The target was the transketolase C-terminal domain-containing protein from Lactobacillus.

Target sequence: MKTNYDVKLGSKVAIIGVRDFYQLGEKVRKLLKKHDINATLINPKYVAHLDTETLTSLMANHELVVTLEDNTLESGFGEKIASYYGPNNMKVRNYGEKKEYTDNESVESIYKRNHLLLNQIFNDIIKIIK

Starting minibinder: GLTIEKVAATENKVVVRMTADTKKGEPTYIAPFPAKNNPSPPDGDKQRFSLPKGLFKAEDILKALRKVNPKVKKVTSQPDPSDPDYTTYIVEFD

A model of the two together, with the target as the first chain:
């Protein structure tokens, strides 16, 4: 099945937010915009198959793709993206959760140890695209 | 106005460069769109893309996209829900 991503076109950095983490992607994009980086934001809608034409088109004016997913990183969407770009000059940074969730832990604590806080992601992006 | 240029094609998609018809230094945007032999999106899915506001009218996007895919039926626009500096274009296919 062929997937058509929804795209808010910018440049330099592309953020792909899977399902519920699309909202996190919006927050990252807003913060980057305040720092004069008009990042692309992508809703992949379906993660089973890649929209490879969209991914290829980013290479013209992007240097980093960031994936945000609400599942484990292992065998997840981000690994498919990194594998797609592997022979190319596109940096990929994947964010997701480890399968060690506990009932007594706050959402913020879980995000912090999984490197999913807004400031953590933003700082990583700035270091990578310097 | 709007100039559209096909810059790459696959069996399922065409990659286009969309240029605002302004003076030197005109902004350009490179985006993939379904090719004419690509099946319609499942369950009536539409293709949405967002560009900075004030560059293109939905009517001009429709005319330009139909040059590369005659199955483009309709293009509407609305303010982008999360960025007031952007317009969302919603593309529907036959």
């Amino acid at each position: 099945m062929k997937t058509n991503y929804d795209v808010k076109l910018g440049s330099k950095v592309a953020i792909i937010g899977v399902r519920d983490f699309y909202q996190l992607g919006e927050k990252v994009r807003k913060l980057l915009k305040k720092h004069d980086i008009n990042a692309t934001l992508i809703n992949p809608k379906y993660v089973a198959h890649l929209d490879t034409e969209t991914l290829t088109s980013l290479m013209a004016n992007h240097e980093l793709v960031v994936t945000l997913e609400d599942n484990t990183l292992e065998s997840g969407f981000g690994e498919k993206i990194a594998s797609y770009y592997g022979p190319n000059n596109m940096k990929v940074r994947n964010y997701g959760e480890k399968k060690e969730y506990t009932d007594n832990e706050s959402v913020e604590s879980i995000y912090k140890r999984n490197h999913l806080l807004l400031n953590q992601i933003f700082n990583d992006i700035i270091k990578i695209i310097k | 106005g709007l100039t559209i240029e096909k810059v790459a094609a696959t069996e399922n998609k065409v990659v286009v460069r969309m240029t605002a018809d302004t003076k030197k230094g005109e902004p350009t945007y490179i985006a993939p769109f379904p090719a004419k032999n690509n099946p319609s999106p499942p369950d009536g899915d539409k293709q949405r893309f967002s560009l900075p506001k004030g560059l293109f009218k939905a009517e001009d996007i429709l005319k330009a996209l139909r040059k590369v895919n005659p199955k483009v039926k309709k293009v509407t626009s609305q303010p982008d829900p999360s960025d007031p500096d952007y317009t969302t274009y919603i593309v529907e296919f036959d």

All structures and binding changes described here were predicted by a computational model, not observed in experiments.

## Mutant 1

The edits were T10→V + Q47→N + L51→I. In the starting binder, which was the first parent, T10 hydrogen-bonded to target E53, Q47 grazed target Y5 and D6, and L51 rested on target L9. Next to the parent, this mutant was predicted to bind far worse, and it was dropped. It had no reliable bound position. Valine lacks threonine's hydroxyl, so losing the bond to E53 may have contributed, though the edits could not be separated.

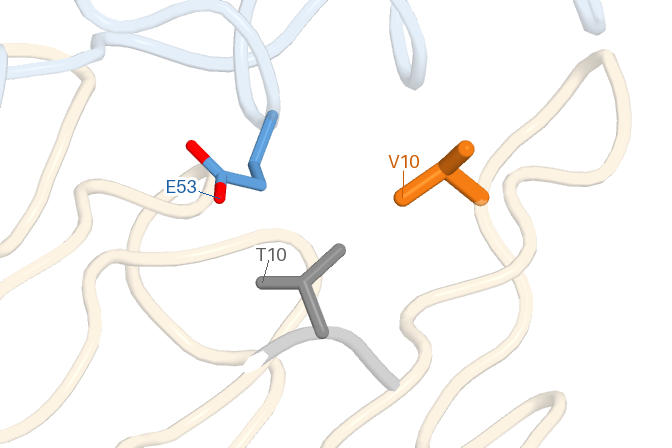
T10→V laid onto the parent's pose near target E53, with the old side chain gray, the new one orange and the target blue. In every panel, a dashed line is a polar contact in that particular model; the discussion ignores those that don't recur across predictions.

## Mutant 2

In I30→Y + D45→E, the old I30 lightly touched target L9, S57 and A60, while D45 had no steady partner. The pair seemed not to matter for predicted binding, so the parent stayed. Y30 lay against target A60 and N61, and binder V15 met target S57. Extra contact did not by itself make a better design.

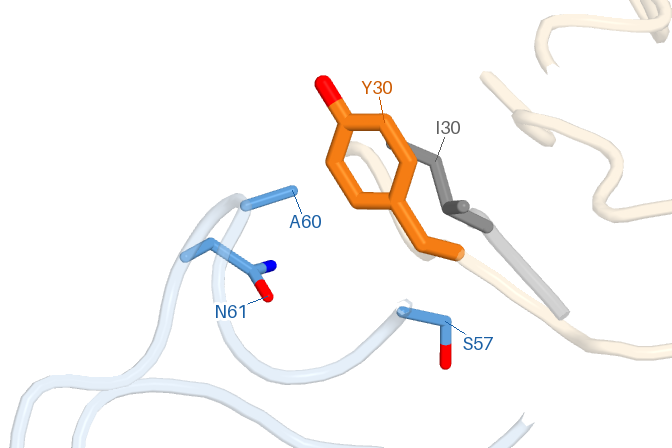
I30→Y with target S57, A60 and N61.

## Mutant 3

P32→I + S50→I changed a loop proline that sat on target E53 and T54, and a strand serine that lay against target K8 and paired its backbone with target V7 and L9. With these edits, the design became a much weaker binder in the model and could not be placed with confidence. Isoleucine can make the same backbone bonds as serine, but its bulk may have kept the strands apart. Losing the proline may also have loosened the loop.

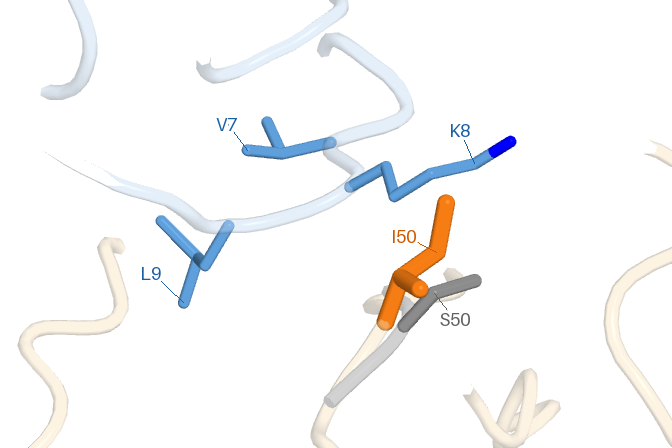
S50→I laid onto the parent's pose beside target V7, K8 and L9.

## Mutant 4

The edits were T10→V + P32→I + S82→D. Binder T10 and P32 both contacted target E53, P32 also met T54, and S82 hydrogen-bonded to target K8 and E26. The computed result was a large loss relative to the parent, with no dependable complex. An aspartate near target E26 could have been repelled, but both accompanying edits had already appeared in losing mutants.

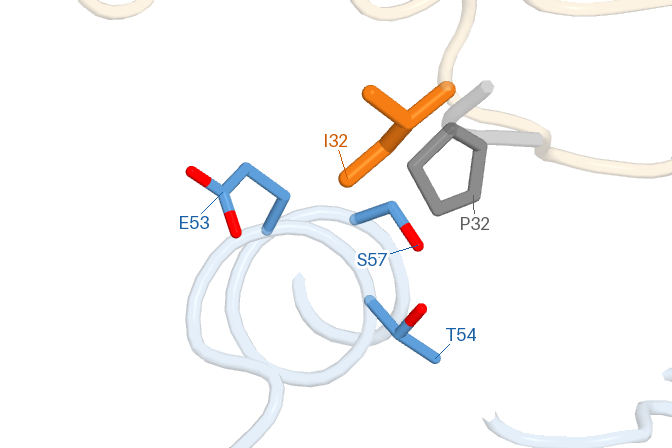
P32→I with target E53, T54 and S57.

## Mutant 5

N12→Q + F49→W enlarged a loop residue that leaned on target K2 and a strand residue that brushed target V7. Compared with the parent, the mutant was predicted to bind far more weakly. No convincing pose emerged. Tryptophan may have been too large beside the paired strands, although the parent's light contacts offered little explanation.

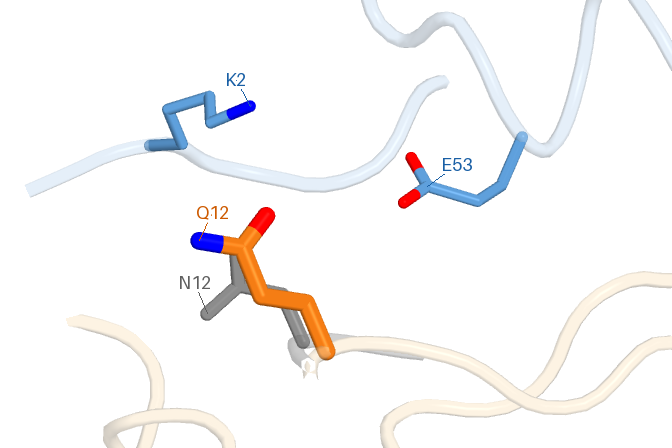
N12→Q with target K2 and E53.

## Mutant 6

Next came P41→Y + R48→K + D83→Y. P41 grazed target N4, R48 lay on target D6 and made backbone hydrogen bonds with D6 and V7, and D83 formed salt bridges with target R29 and K33. The set seemed to hurt modelled binding badly, leaving the binder's position uncertain. Tyrosine cannot supply a negative charge to two basic side chains, which was one plausible cause.

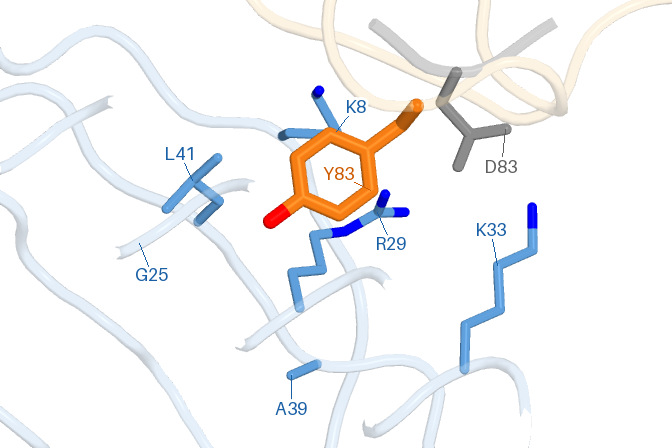
D83→Y laid onto the parent's pose among target residues including K8, R29 and K33.

## Mutant 7

P41→I + F49→Y altered two residues in only faint contact, P41 with target N4 and F49 with target V7. Once they were introduced, the design became a tighter predicted binder, and it was carried forward as the parent.

Both new residues kept the same faint contacts. The additions appeared elsewhere, with binder V15 against target S57 and binder Q47 against target N4. The benefit may therefore have been indirect, perhaps a small adjustment of loop and strand, and neither edit could be credited alone.

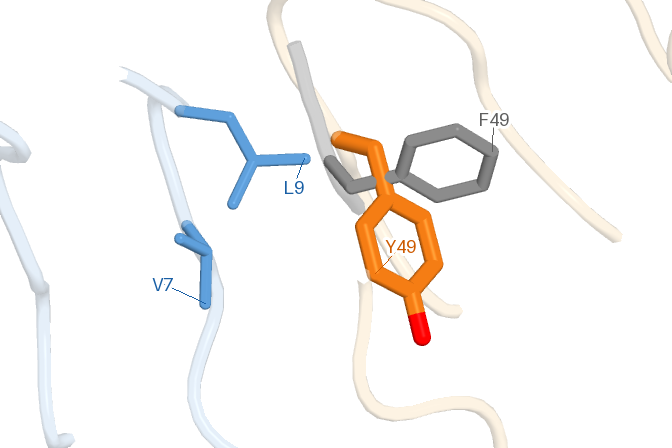
F49→Y with target V7 and L9.

## Mutant 8

P34→L + Q47→N replaced two neighbours of target N4, which P34 skimmed and Q47 now pressed against. The prediction was a large loss relative to the new parent, with no trustworthy pose. Asparagine has glutamine's amide on a shorter arm and may have fitted differently against the target, but its effect could not be told apart from the loop edit's.

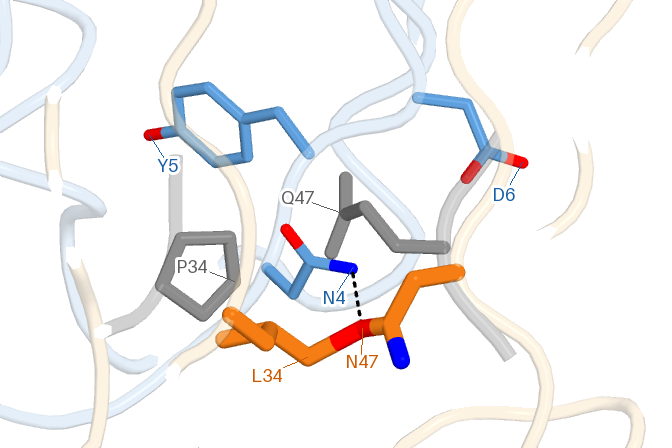
Q47→N and P34→L with target N4, Y5 and D6.

## Mutant 9

In Y29→K + K36→N + L55→N, only Y29 had a steady partner, target L9. Next to the parent, this mutant was expected to bind far worse, and its placement was unresolved. A charged lysine probably suited the hydrophobic L9 less well than an aromatic ring did. The other edits could also have disturbed the binder's own fold.

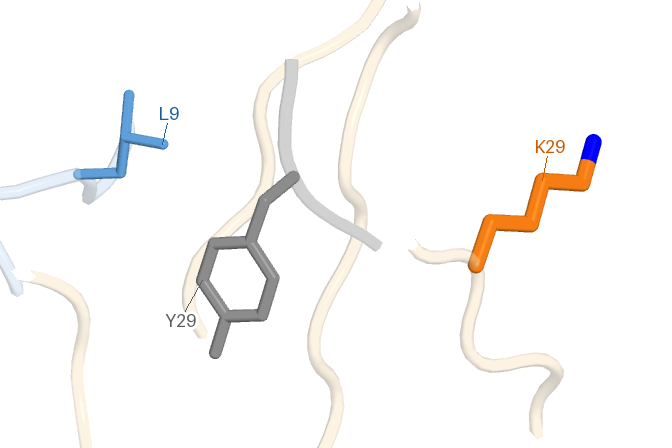
Y29→K laid onto the parent's pose beside target L9.

## Mutant 10

The edits were P34→I + S50→D + Y86→D. P34 grazed target N4, and S50 paired with target V7 and L9. Y86 lay against target K8 and N38, hydrogen-bonding to N38 and the L9 backbone. Together the edits seemed to damage predicted binding severely, and no firm pose remained. Aspartate might attract K8, but it was probably too short to replace tyrosine's ring and hydroxyl. It is also a poor strand former, a possible cost at position 50.

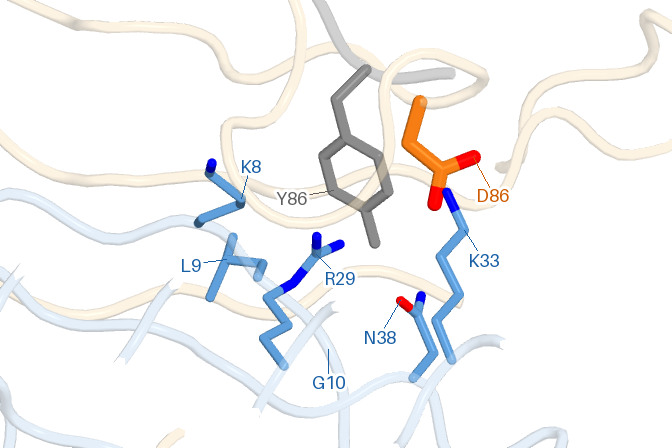
Y86→D laid onto the parent's pose near target K8, L9 and N38.

## Mutant 11

K13→I + Q47→V + D83→E changed three polar residues. K13 hydrogen-bonded to target N4 and T54, touched E53 and formed a salt bridge with D51. Q47 met target N4, and D83 bridged target R29 and K33. The design became a far weaker binder in the model, without a settled pose. Isoleucine could make none of lysine's side-chain bonds, while glutamate kept the charge at 83 but may have misplaced it.

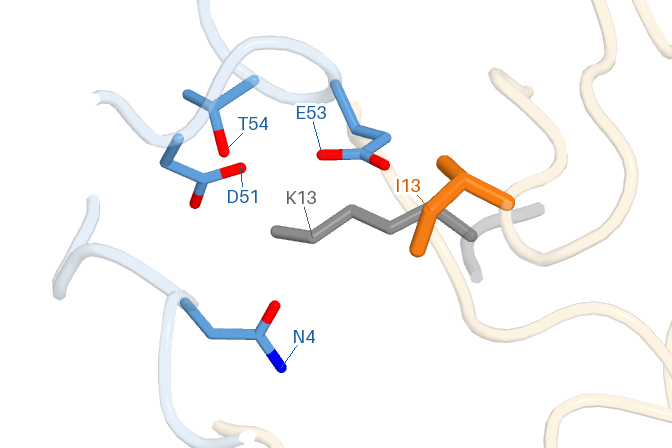
K13→I with target N4, D51, E53 and T54.

## Mutant 12

Before N12→L + I41→A, N12 rested on target K2 and I41 just reached target N4. The computed result was a loss relative to the parent, though milder than the earlier ones. L12 still met K2, but A41 had no steady contact. Binder Y49 gained packing with target V7, while binder S82 lost packing with target E26. A larger side chain at 41 may have helped shape the loop, but these small changes did not clearly explain the loss.

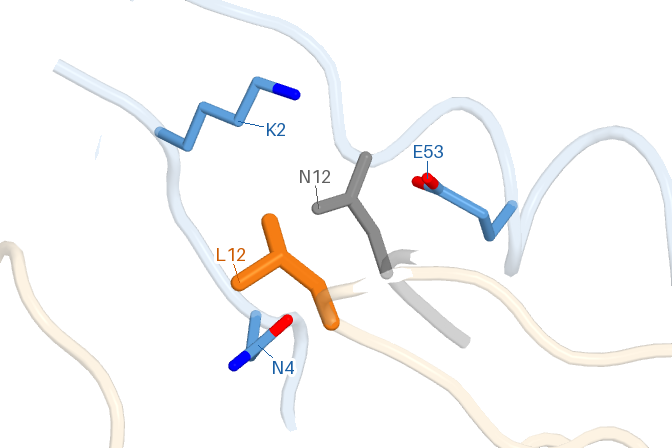
N12→L with target K2, N4 and E53.

## Mutant 13

R48→A + D85→E + Y86→N involved R48's contacts with target D6 and V7, D85's salt bridge with target K33, and Y86's hold on target K8, L9 and N38. Against the parent, predicted binding was much worse, and no reliable complex formed. Shrinking residues 48 and 86 probably removed packing at both ends of the target segment from D6 to L9, even though alanine could still make backbone bonds.

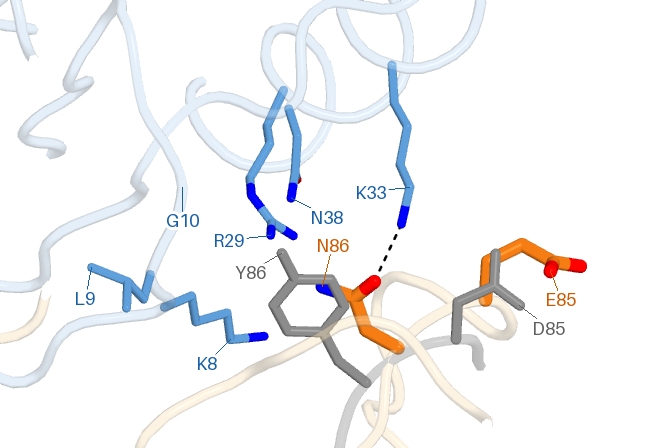
Y86→N and D85→E with target residues including K8, L9, K33 and N38.

## Mutant 14

The edits were Q47→F + R48→Q + Y86→D. In the parent, Q47 met target N4, R48 met target D6 and V7, and Y86 met target K8, L9 and N38. The combination seemed very harmful to computed binding, and the pose was again uncertain. Every mutant with a small polar residue at 86 had now lost heavily, suggesting that the tyrosine mattered, although it was never replaced alone.

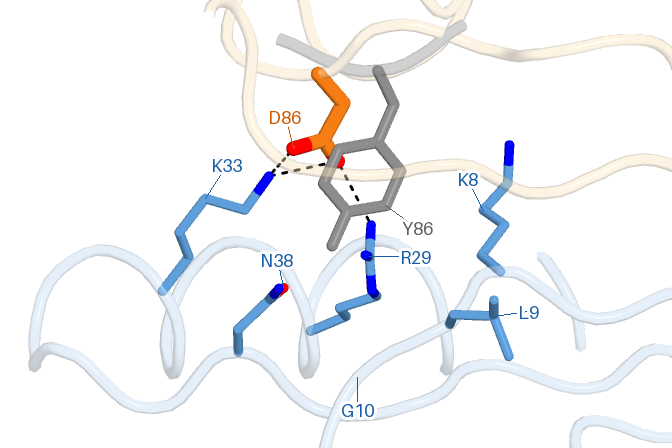
Y86→D with target residues including K8, L9, G10 and N38.

## Mutant 15

S50→L + D85→E enlarged the serine running alongside target V7, K8 and L9, and lengthened the acid paired with target K33. With both in place, the design became a much weaker predicted binder with no well-defined position. Leucine joined isoleucine and aspartate among the replacements at 50 in losing mutants, consistent with a site that had little spare room. The longer acid at 85 could also have contributed.

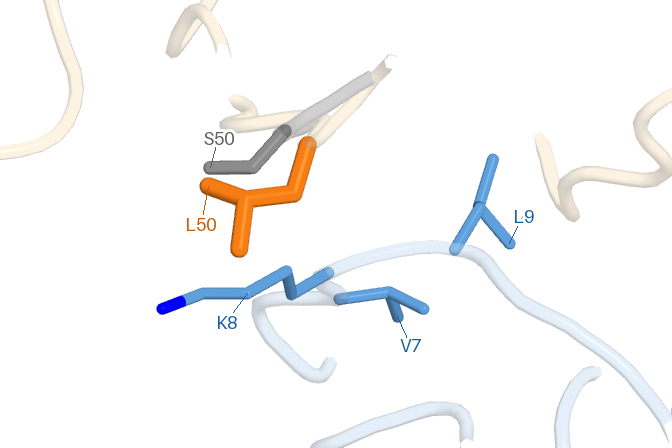
S50→L laid onto the parent's pose beside target V7, K8 and L9.

## Mutant 16

A31→D + P34→L + D43→K changed three loop residues. A31 brushed target L9, P34 brushed target N4, and D43 had no steady partner. The predicted result was a large gain over the parent, and this mutant took its place.

The binder shifted on the target. L34 lay against target E53, while D31 and K43 made no steady contact. Binder L2 gained contacts with target G10, S11 and N38. Meanwhile, binder N12 left target K2, and binder K13 lost its bonds to target N4 and D51.

Replacing proline may have let the loop rearrange and bring leucine against the carbon portion of E53. Yet P34→L had also been part of the heavy loss in mutant 8, so its companions evidently mattered, and the gain belonged to the set.

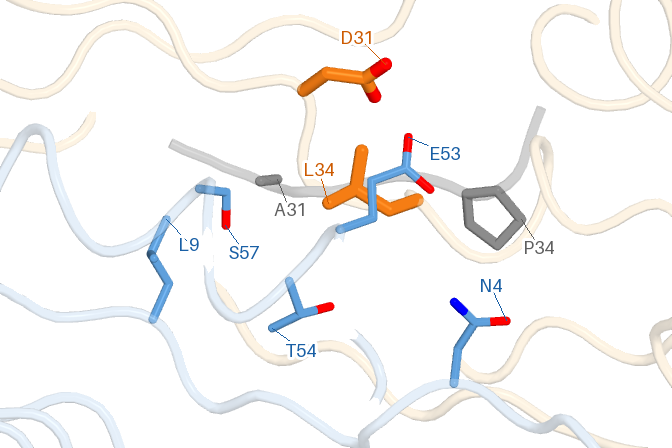
P34→L and A31→D with target N4, L9, E53, T54 and S57.

## Mutant 17

The edits were K13→G + I30→V + Q47→N. In the shifted parent, K13 had no steady contact, I30 grazed target L9 and N61, and Q47 hydrogen-bonded to the backbone of target Y5. Next to that parent, the mutant was predicted to bind far worse.

G13 made no steady contact, V30 still grazed L9, and N47 bonded to target N4 instead of Y5. Binder K36 gained contact with N4 and a salt bridge to target D51, but binder L2 lost target G10, S11 and N38. The shorter amide may have favoured a poorer fit, in keeping with the losses of mutants 1 and 8. Glycine could also have destabilized its strand.

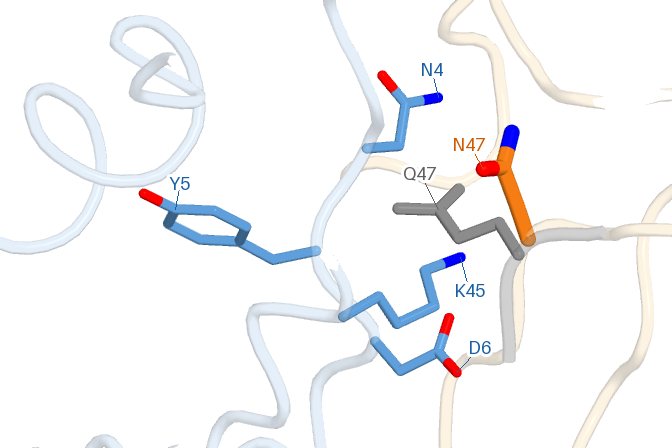
Q47→N with target N4, Y5, D6 and K45.

## Mutant 18

R48→Y + D83→W put aromatic rings where R48 had met target D6 and V7 and where D83 had bridged target R29 and K33. The pair seemed to hurt predicted binding greatly, and no credible pose was found. Both edits removed a charge complementary to the nearby target surface, and tryptophan may have added crowding.

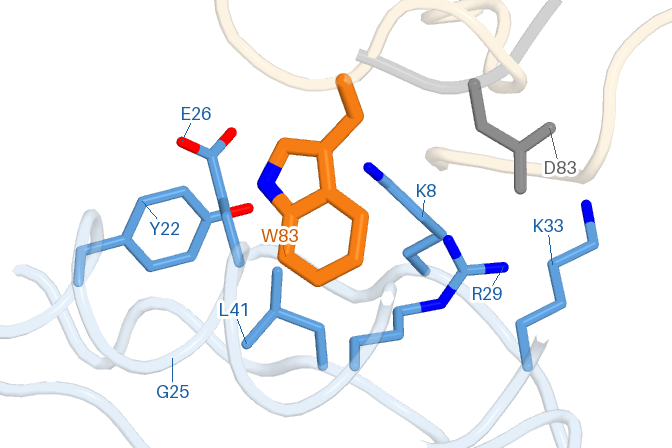
D83→W laid onto the parent's pose among target residues including K8, E26, R29 and K33.

## Mutant 19

In D45→N + S50→N + S82→D, the old D45 skimmed target T3, S50 paired with target V7 and L9, and S82 hydrogen-bonded to target K8 and E26. Once edited, the design became a far weaker binder in the model, so the parent stayed.

The binder adopted a different pose. N45 and N50 had no steady contacts, while D82 formed a salt bridge with target R19 and lay on target V47. A larger residue at 50, or an acid near E26, may have disfavoured the parent's arrangement. The new salt bridge apparently did not make up for the lost strand pairing.

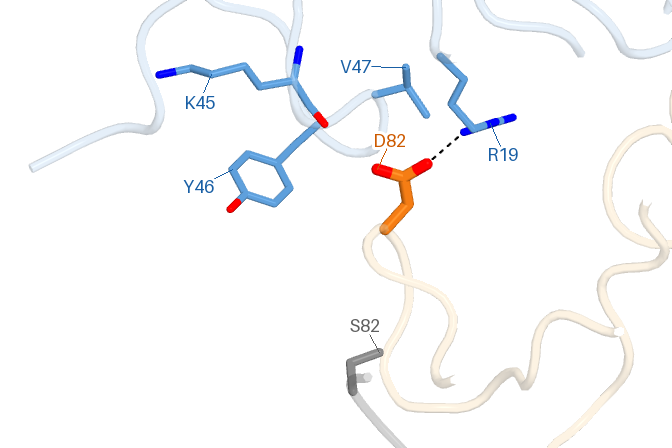
S82→D with the parent laid onto the new pose, near target R19, K45, Y46 and V47.

## The resulting design

The best design was mutant 16, carrying A31→D + P34→L + P41→I + D43→K + F49→Y. It was predicted to bind far better than the start, with a confidently modelled interface.

Final sequence: GLTIEKVAATENKVVVRMTADTKKGEPTYIDPFLAKNNPSIPKGDKQRYSLPKGLFKAEDILKALRKVNPKVKKVTSQPDPSDPDYTTYIVEFD

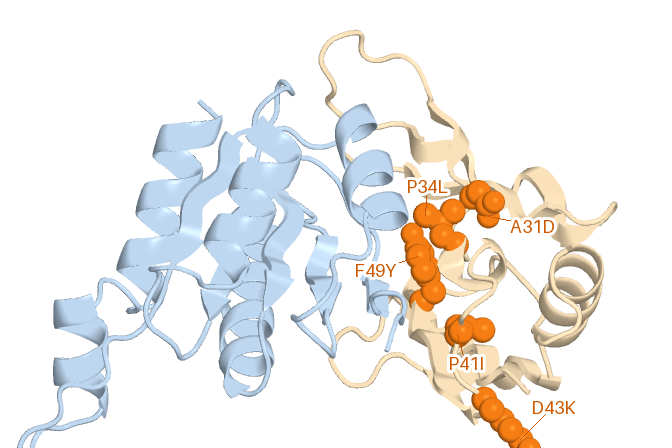
The whole final complex, with the target pale blue, the binder pale orange and the side chains that differ from the start as orange spheres.

## What this target wanted

The predictions favoured a binder strand paired with the target's D6 to L9 segment through the backbones of R48 and S50. They appeared to prefer glutamine at 47, arginine at 48 beside the acidic D6, and a small serine at 50. Target L9 was covered by hydrophobic and aromatic side chains, namely binder I4, M18, Y49 and L51.

The model also favoured polar partners for the target's basic residues. Short acids at binder 80, 83 and 85 paired with target K8, R29 and K33. A neutral serine at 82 bonded to both target K8 and E26, and tyrosine at 86 combined packing against K8 with hydrogen bonds to target L9 and N38. Around these, binder L2 and L34 added packing, while binder T28, N37 and N38 added hydrogen bonds.

The predictions argued against enlarging residue 50, shortening 47 or 86, replacing R48, making 82 acidic, or swapping the aspartates at 83 and 85 for larger residues. These were inferences, since no edit was tested alone. Both predicted gains came from keeping the central contacts and editing residues that had scarcely touched the target, each time including a loop proline.